# Designing a minibinder for a DUF5611 domain-containing protein

The target, a DUF5611 domain-containing protein from Euryarchaeota: MKVSKAFYPTSCKHILGDSISEYKFKRGFKPETERIKNVLEEVFQVEPQNDGDKLVIQYGAIKELKAWVENKKLFVETRSDLSVKDQDVILDTNKKFRDFLEEATGYTAKERLKMAKKEVSGEEK

The starting design, a 66-residue minibinder: SMYDLIKKKLEEFPEETKEVVEYEKLDDEVIKKMADDPLMKKMLGDDGDITPEEFIFLIEIVLANQ

The site centers on a target helix bearing Q87, I90, L91, N94 and R98. In the starting design, binder L39, K42 and M43 on helix 4 gather around L91, while binder helix 5 brings F57 and I61 against I90 and pairs E54 with R98. Helix 5 also reaches target A61, S80, L82 and K85. Farther out, binder D49 and E12 form salt bridges with target K110 and K117, and binder helix 2 lies against target L16.

All structures and outcomes here come from a structure prediction model, and none has been tested experimentally. Each step applies one or more replacements to the best design so far and is compared with it.

## Step 1: M43Y

M43Y is predicted to diminish binding and is not kept. Binder M43, on helix 4, rests against target L91 and N94. With tyrosine there, the binder cannot be placed reliably on the target. Methionine is slender and flexible, so a reasonable inference is that a rigid aromatic ring adapts less well to this helix surface.

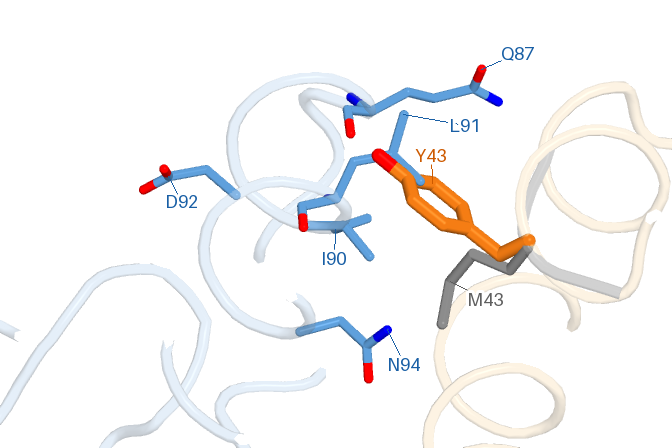
M43Y overlaid on the earlier pose, with the old side chain in gray, the new one in orange, and target residues including L91 and N94 in blue. These views use one predicted model apiece and draw its polar contacts as dashes; only those that persist from model to model count as bonds in the text.

## Step 2: F57I

F57I gives a far poorer predicted binder, so F57 stays. This helix 5 ring contacts target A61, S80 and I90, whereas the variant has no dependable binding arrangement. Isoleucine is also hydrophobic, but it is shorter and branches close to the backbone. The position probably needs the reach or flat shape of phenylalanine as well as its nonpolar character.

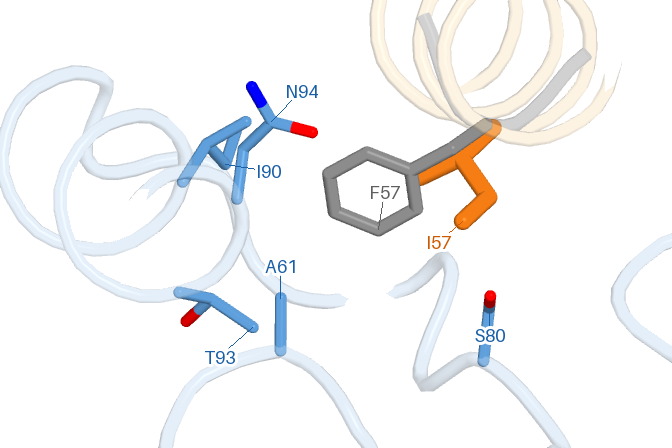
F57I overlaid on the earlier pose, near target A61, S80 and I90.

## Step 3: L39I/F57E

L39I/F57E is predicted to diminish binding sharply, and both replacements are dropped. Binder L39 nestles against target Q87, I90 and L91, sharing I90 with binder F57. The variant's contacts are uncertain. Burying glutamate's charge in place of an aromatic ring is likely to be costly, although the altered branching at position 39 may contribute too.

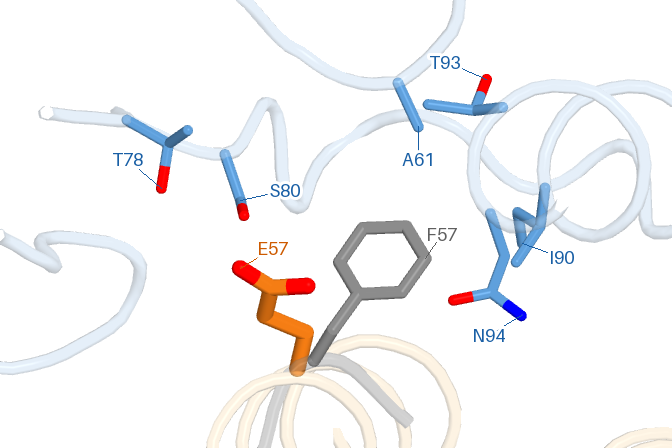
F57E overlaid on the earlier pose, among target A61, S80, I90 and T93.

## Step 4: E22D/E54H

With E22D/E54H, the design is a much poorer predicted binder and is set aside. Binder E22 has no consistent target partner, but E54 lies against target N94 and forms a salt bridge with R98. After the change, the binder's placement is unresolved. Histidine cannot supply the negative charge that complements arginine, making E54H the likelier cause, though the pair does not isolate it.

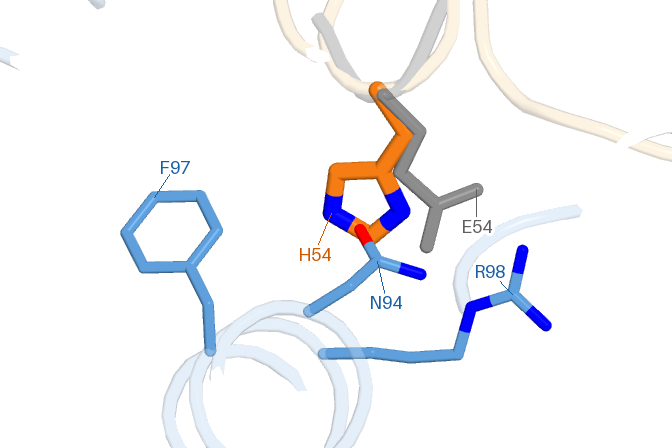
E54H overlaid on the earlier pose, beside target N94, F97 and R98.

## Step 5: F13N/P38R

F13N/P38R is predicted to diminish binding greatly, so neither replacement is retained. Binder F13 reaches from a loop to cover target L113, while binder P38 only grazes target Q87. No trustworthy complex emerges for the variant. Small, polar asparagine would cover a leucine poorly, and losing proline could alter the start of helix 4. Either effect might explain the result.

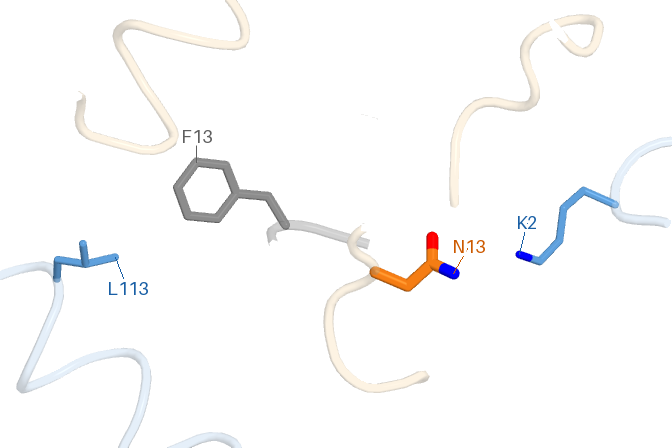
F13N overlaid on the earlier pose, with target K2 and L113.

## Step 6: E24Y

E24Y is predicted to boost binding, and this variant becomes the best design so far. Binder E24, on helix 2, lies against target L16, yet the new tyrosine only brushes it. Elsewhere, binder E54 gains packing against target R98 and binder E60 against target L82, while binder F57 loses contact with target A61. The local contacts do not explain the gain, which may reflect these adjustments across the interface.

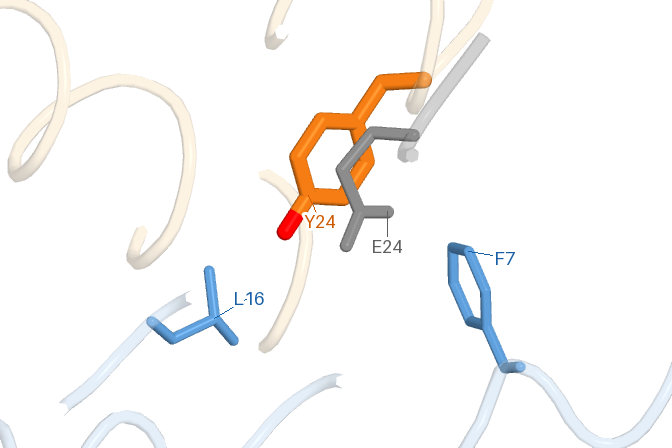
E24Y beside target F7 and L16.

## Step 7: K42Q

K42Q makes a far poorer predicted binder, and lysine is retained. Binder K42 hydrogen-bonds to target Q87 and lies along L91; the variant cannot be positioned with confidence. Glutamine can form hydrogen bonds too, so that ability alone seems insufficient. Lysine's positive charge or longer hydrocarbon stem may be what counts.

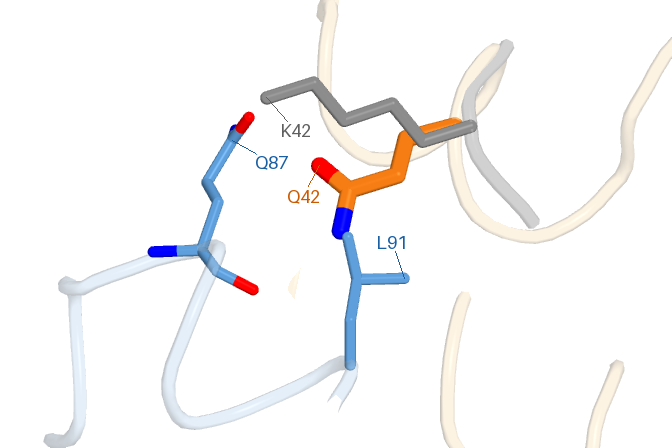
K42Q overlaid on the earlier pose, next to target Q87 and L91.

## Step 8: Y23F/I61M

Y23F/I61M yields a better predicted binder, and both replacements join E24Y. Binder Y23 has no persistent target contact at this stage, whereas F23 meets target L16. Binder I61 touches target L82 and I90, and M61 keeps these while extending to V84. Binder F57 also regains target A61, and binder E60 loses target L82.

Removing a hydroxyl near a leucine and lengthening a side chain in a nonpolar patch could each improve hydrophobic packing. Because they arrive together, neither can take the credit.

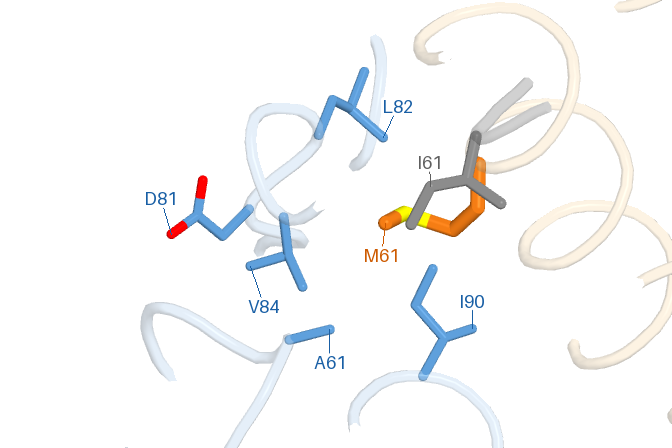
I61M among target L82, V84 and I90.

## Step 9: E54Q

E54Q is predicted to diminish binding severely and is discarded. Binder E54 contacts target N94 and pairs with R98, but the glutamine variant has no reliable pose. Glutamine is nearly the same size and shape as glutamate and lacks its charge. Together with step 4, this points to the salt bridge as an important part of the interface.

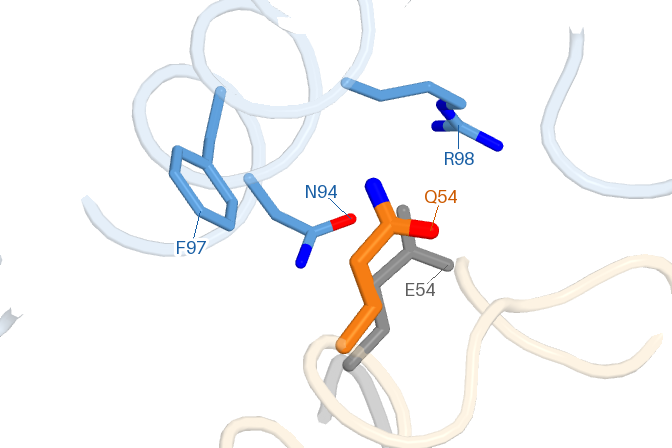
E54Q with target N94, F97 and R98.

## Step 10: D37L/M61I

The D37L/M61I variant is a much poorer predicted binder and goes no further. Binder D37 hydrogen-bonds from a loop to target Q87, and binder M61 spans target L82, V84 and I90. The new contacts cannot be established. Leucine's side chain cannot make that hydrogen bond, and isoleucine has less reach than methionine. Since earlier designs accommodate I61, suspicion falls on D37L, though both may matter.

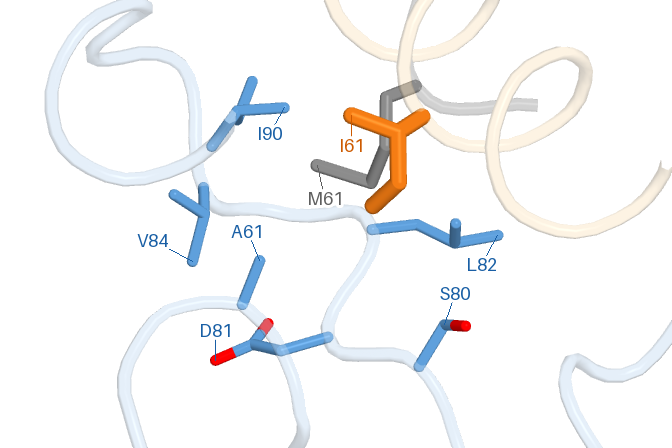
M61I near target L82, V84 and I90.

## Step 11: V20I/M61F

V20I/M61F is predicted to boost binding, and both replacements are carried forward. Binder position 20 makes no regular target contact as either valine or isoleucine. Binder F61 keeps methionine's contacts with target L82 and I90, gives up V84, and adds target A61, S80 and D81. Meanwhile, binder F57 relinquishes target A61 and S80, and binder E60 returns to target L82.

The new ring thus takes over part of the surface its neighbor covered. Two phenylalanines one helical turn apart may fill this patch more completely, although an effect of I20 within the binder cannot be excluded.

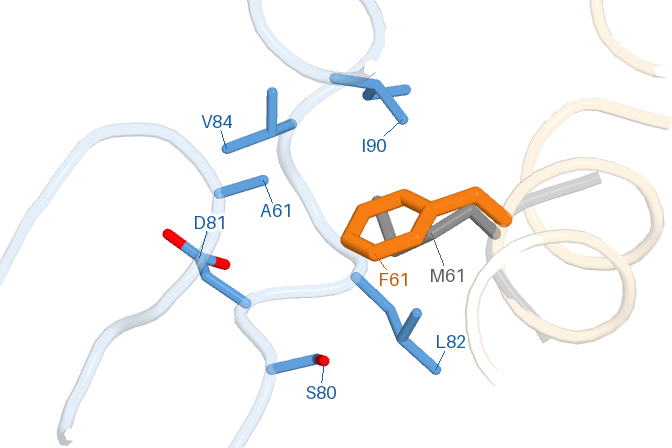
M61F among target A61, S80, D81, L82 and I90.

## Step 12: D49S/F57D

D49S/F57D produces a far poorer predicted binder and is not adopted. Binder D49 lies against target K110, forms a salt bridge with it, and makes a backbone hydrogen bond to target R98. Binder F57 now covers target I90 and T93. Where the variant would sit is unclear. Serine removes a complementary charge, while aspartate brings a charge to a largely nonpolar surface. Both could hurt, and the result agrees with steps 2 and 3 in suggesting a need for F57.

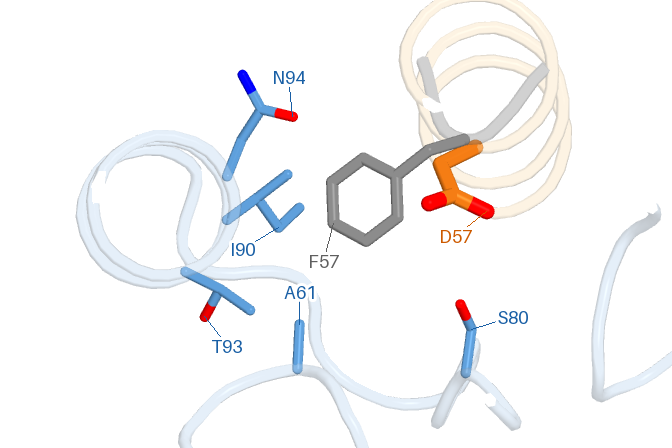
F57D overlaid on the earlier pose, near target I90, T93 and N94.

## Step 13: M43V/T51M

M43V/T51M is predicted to diminish binding, leaving the best design so far unchanged. Binder V43 only skims target L91 and N94, which methionine contacts fully. Binder M51 keeps threonine's contact with target A109 and adds R112 and L113. The binder also shifts: its D47 forms a salt bridge with target R98 and its E53 meets target Y23, while its D49 loses both the hydrogen bond to R98 and the salt bridge to K110.

New contacts need not add up to a better interface. Here they apparently fail to offset what is lost around positions 43 and 49.

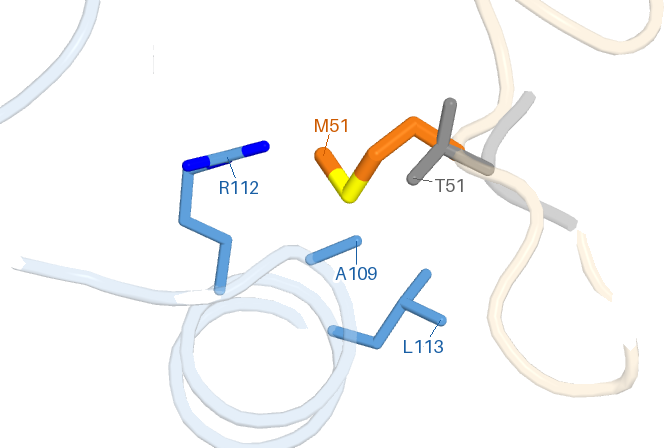
T51M beside target A109, R112 and L113.

## Step 14: E12Q

E12Q leaves predicted binding about the same and is not carried forward. Binder E12, on helix 1, forms a salt bridge with target K117, whereas glutamine makes only glancing contact with L113 and K117. The same chemical change is very costly at position 54. This outlying ion pair probably contributes little, perhaps because water competes well for its charges.

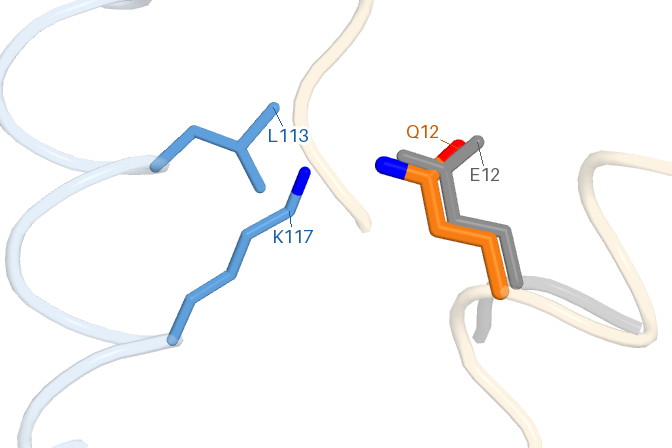
E12Q near target L113 and K117.

## Step 15: K42D/E53S

For K42D/E53S, predicted binding diminishes steeply, and the pair is dropped. Binder K42 still leans on target L91, though it no longer hydrogen-bonds to Q87, and binder E53 is only marginally in touch with target Y23. The variant's binding geometry is uncertain. A short, negative side chain at position 42 loses both features proposed in step 7, which may explain the result, but E53S could also play a part.

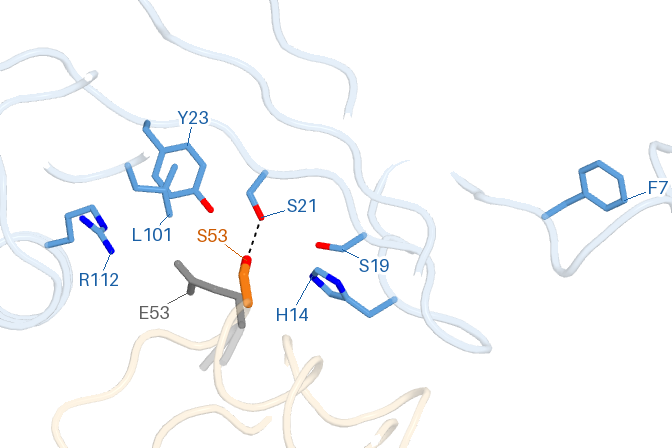
E53S with surrounding target residues including S21, Y23 and R112.

## Step 16: E12D

With E12D, predicted binding is essentially unchanged, so E12 stays. The shorter aspartate loses the salt bridge to target K117 and finds no lasting partner. The pose shifts, letting binder K42 hydrogen-bond to target Q87 and binder P52 meet target L113, while binder D49 loses its backbone hydrogen bond to R98 and its packing against K110. These changes may balance out, and the K117 bridge again looks dispensable.

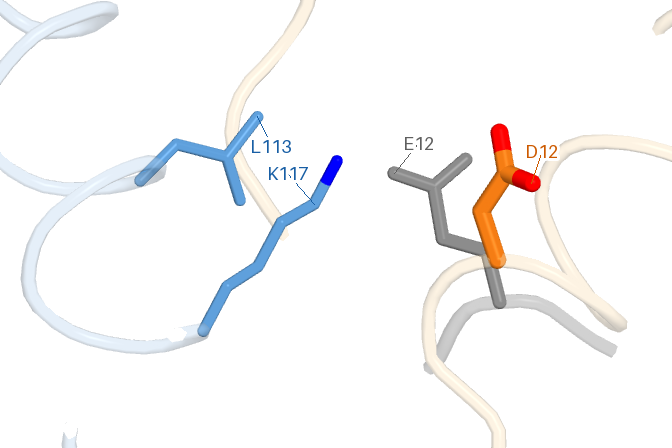
E12D alongside target L113 and K117.

## Step 17: D49Y/F61L

D49Y/F61L is a far poorer predicted binder, and neither replacement is kept. Binder D49 links target R98 and K110, while binder F61 spreads across target A61, S80, D81, L82 and I90. The altered binder has no well-defined placement. Tyrosine cannot preserve the salt bridge, and leucine offers less surface than phenylalanine, so either loss could be responsible.

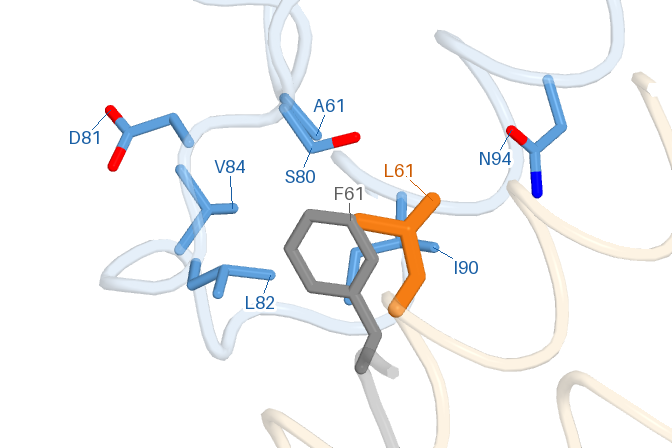
F61L among target A61, S80, D81, L82 and I90.

## The final design

The best design overall comes from step 11 and carries V20I/Y23F/E24Y/I61F relative to the start. It is a far better predicted binder than the starting design, and its interface is modelled with confidence.

Its sequence: SMYDLIKKKLEEFPEETKEIVEFYKLDDEVIKKMADDPLMKKMLGDDGDITPEEFIFLIEFVLANQ

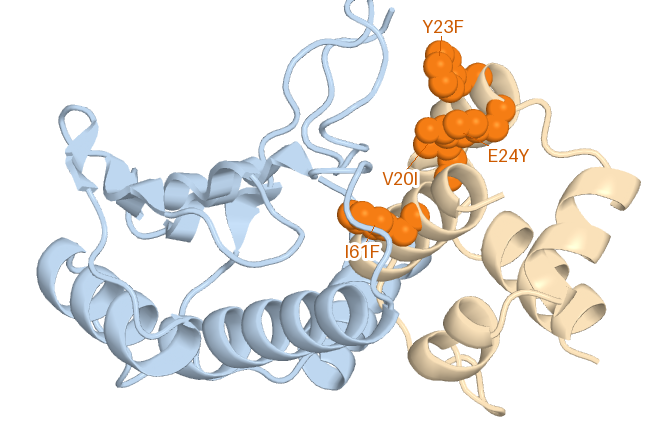
The whole final complex, with the target in pale blue, the binder in pale orange, and the side chains changed by V20I/Y23F/E24Y/I61F as orange spheres.

## What this target wants from a binder

The predictions favor a hydrophobic center around target I90, covered by binder F57 and F61. Position 57 appears to need an aromatic ring, since even isoleucine fares badly. At position 61, designs improve from isoleucine to methionine to phenylalanine, though always with a second replacement. Beside target L91, they favor keeping binder L39 and the long, flexible side chains of K42 and M43.

Among polar contacts, the clearest preference is for a negative charge at binder position 54, facing target R98. Binder D49 against target K110 and binder D37 against target Q87 also look worth preserving, as does the nonpolar contact of binder F13 with target L113, although this evidence comes from paired replacements. Binder position 12 tolerates losing its salt bridge. On helix 2, Y24 is favored without a clear contact explanation, and F23, which ends up against target K13, is part of a favorable pair.

The predictions argue against smaller or acidic side chains at binder position 57, against tyrosine and possibly valine at 43, against trading K42 for a shorter polar residue, and against removing the charge of E54.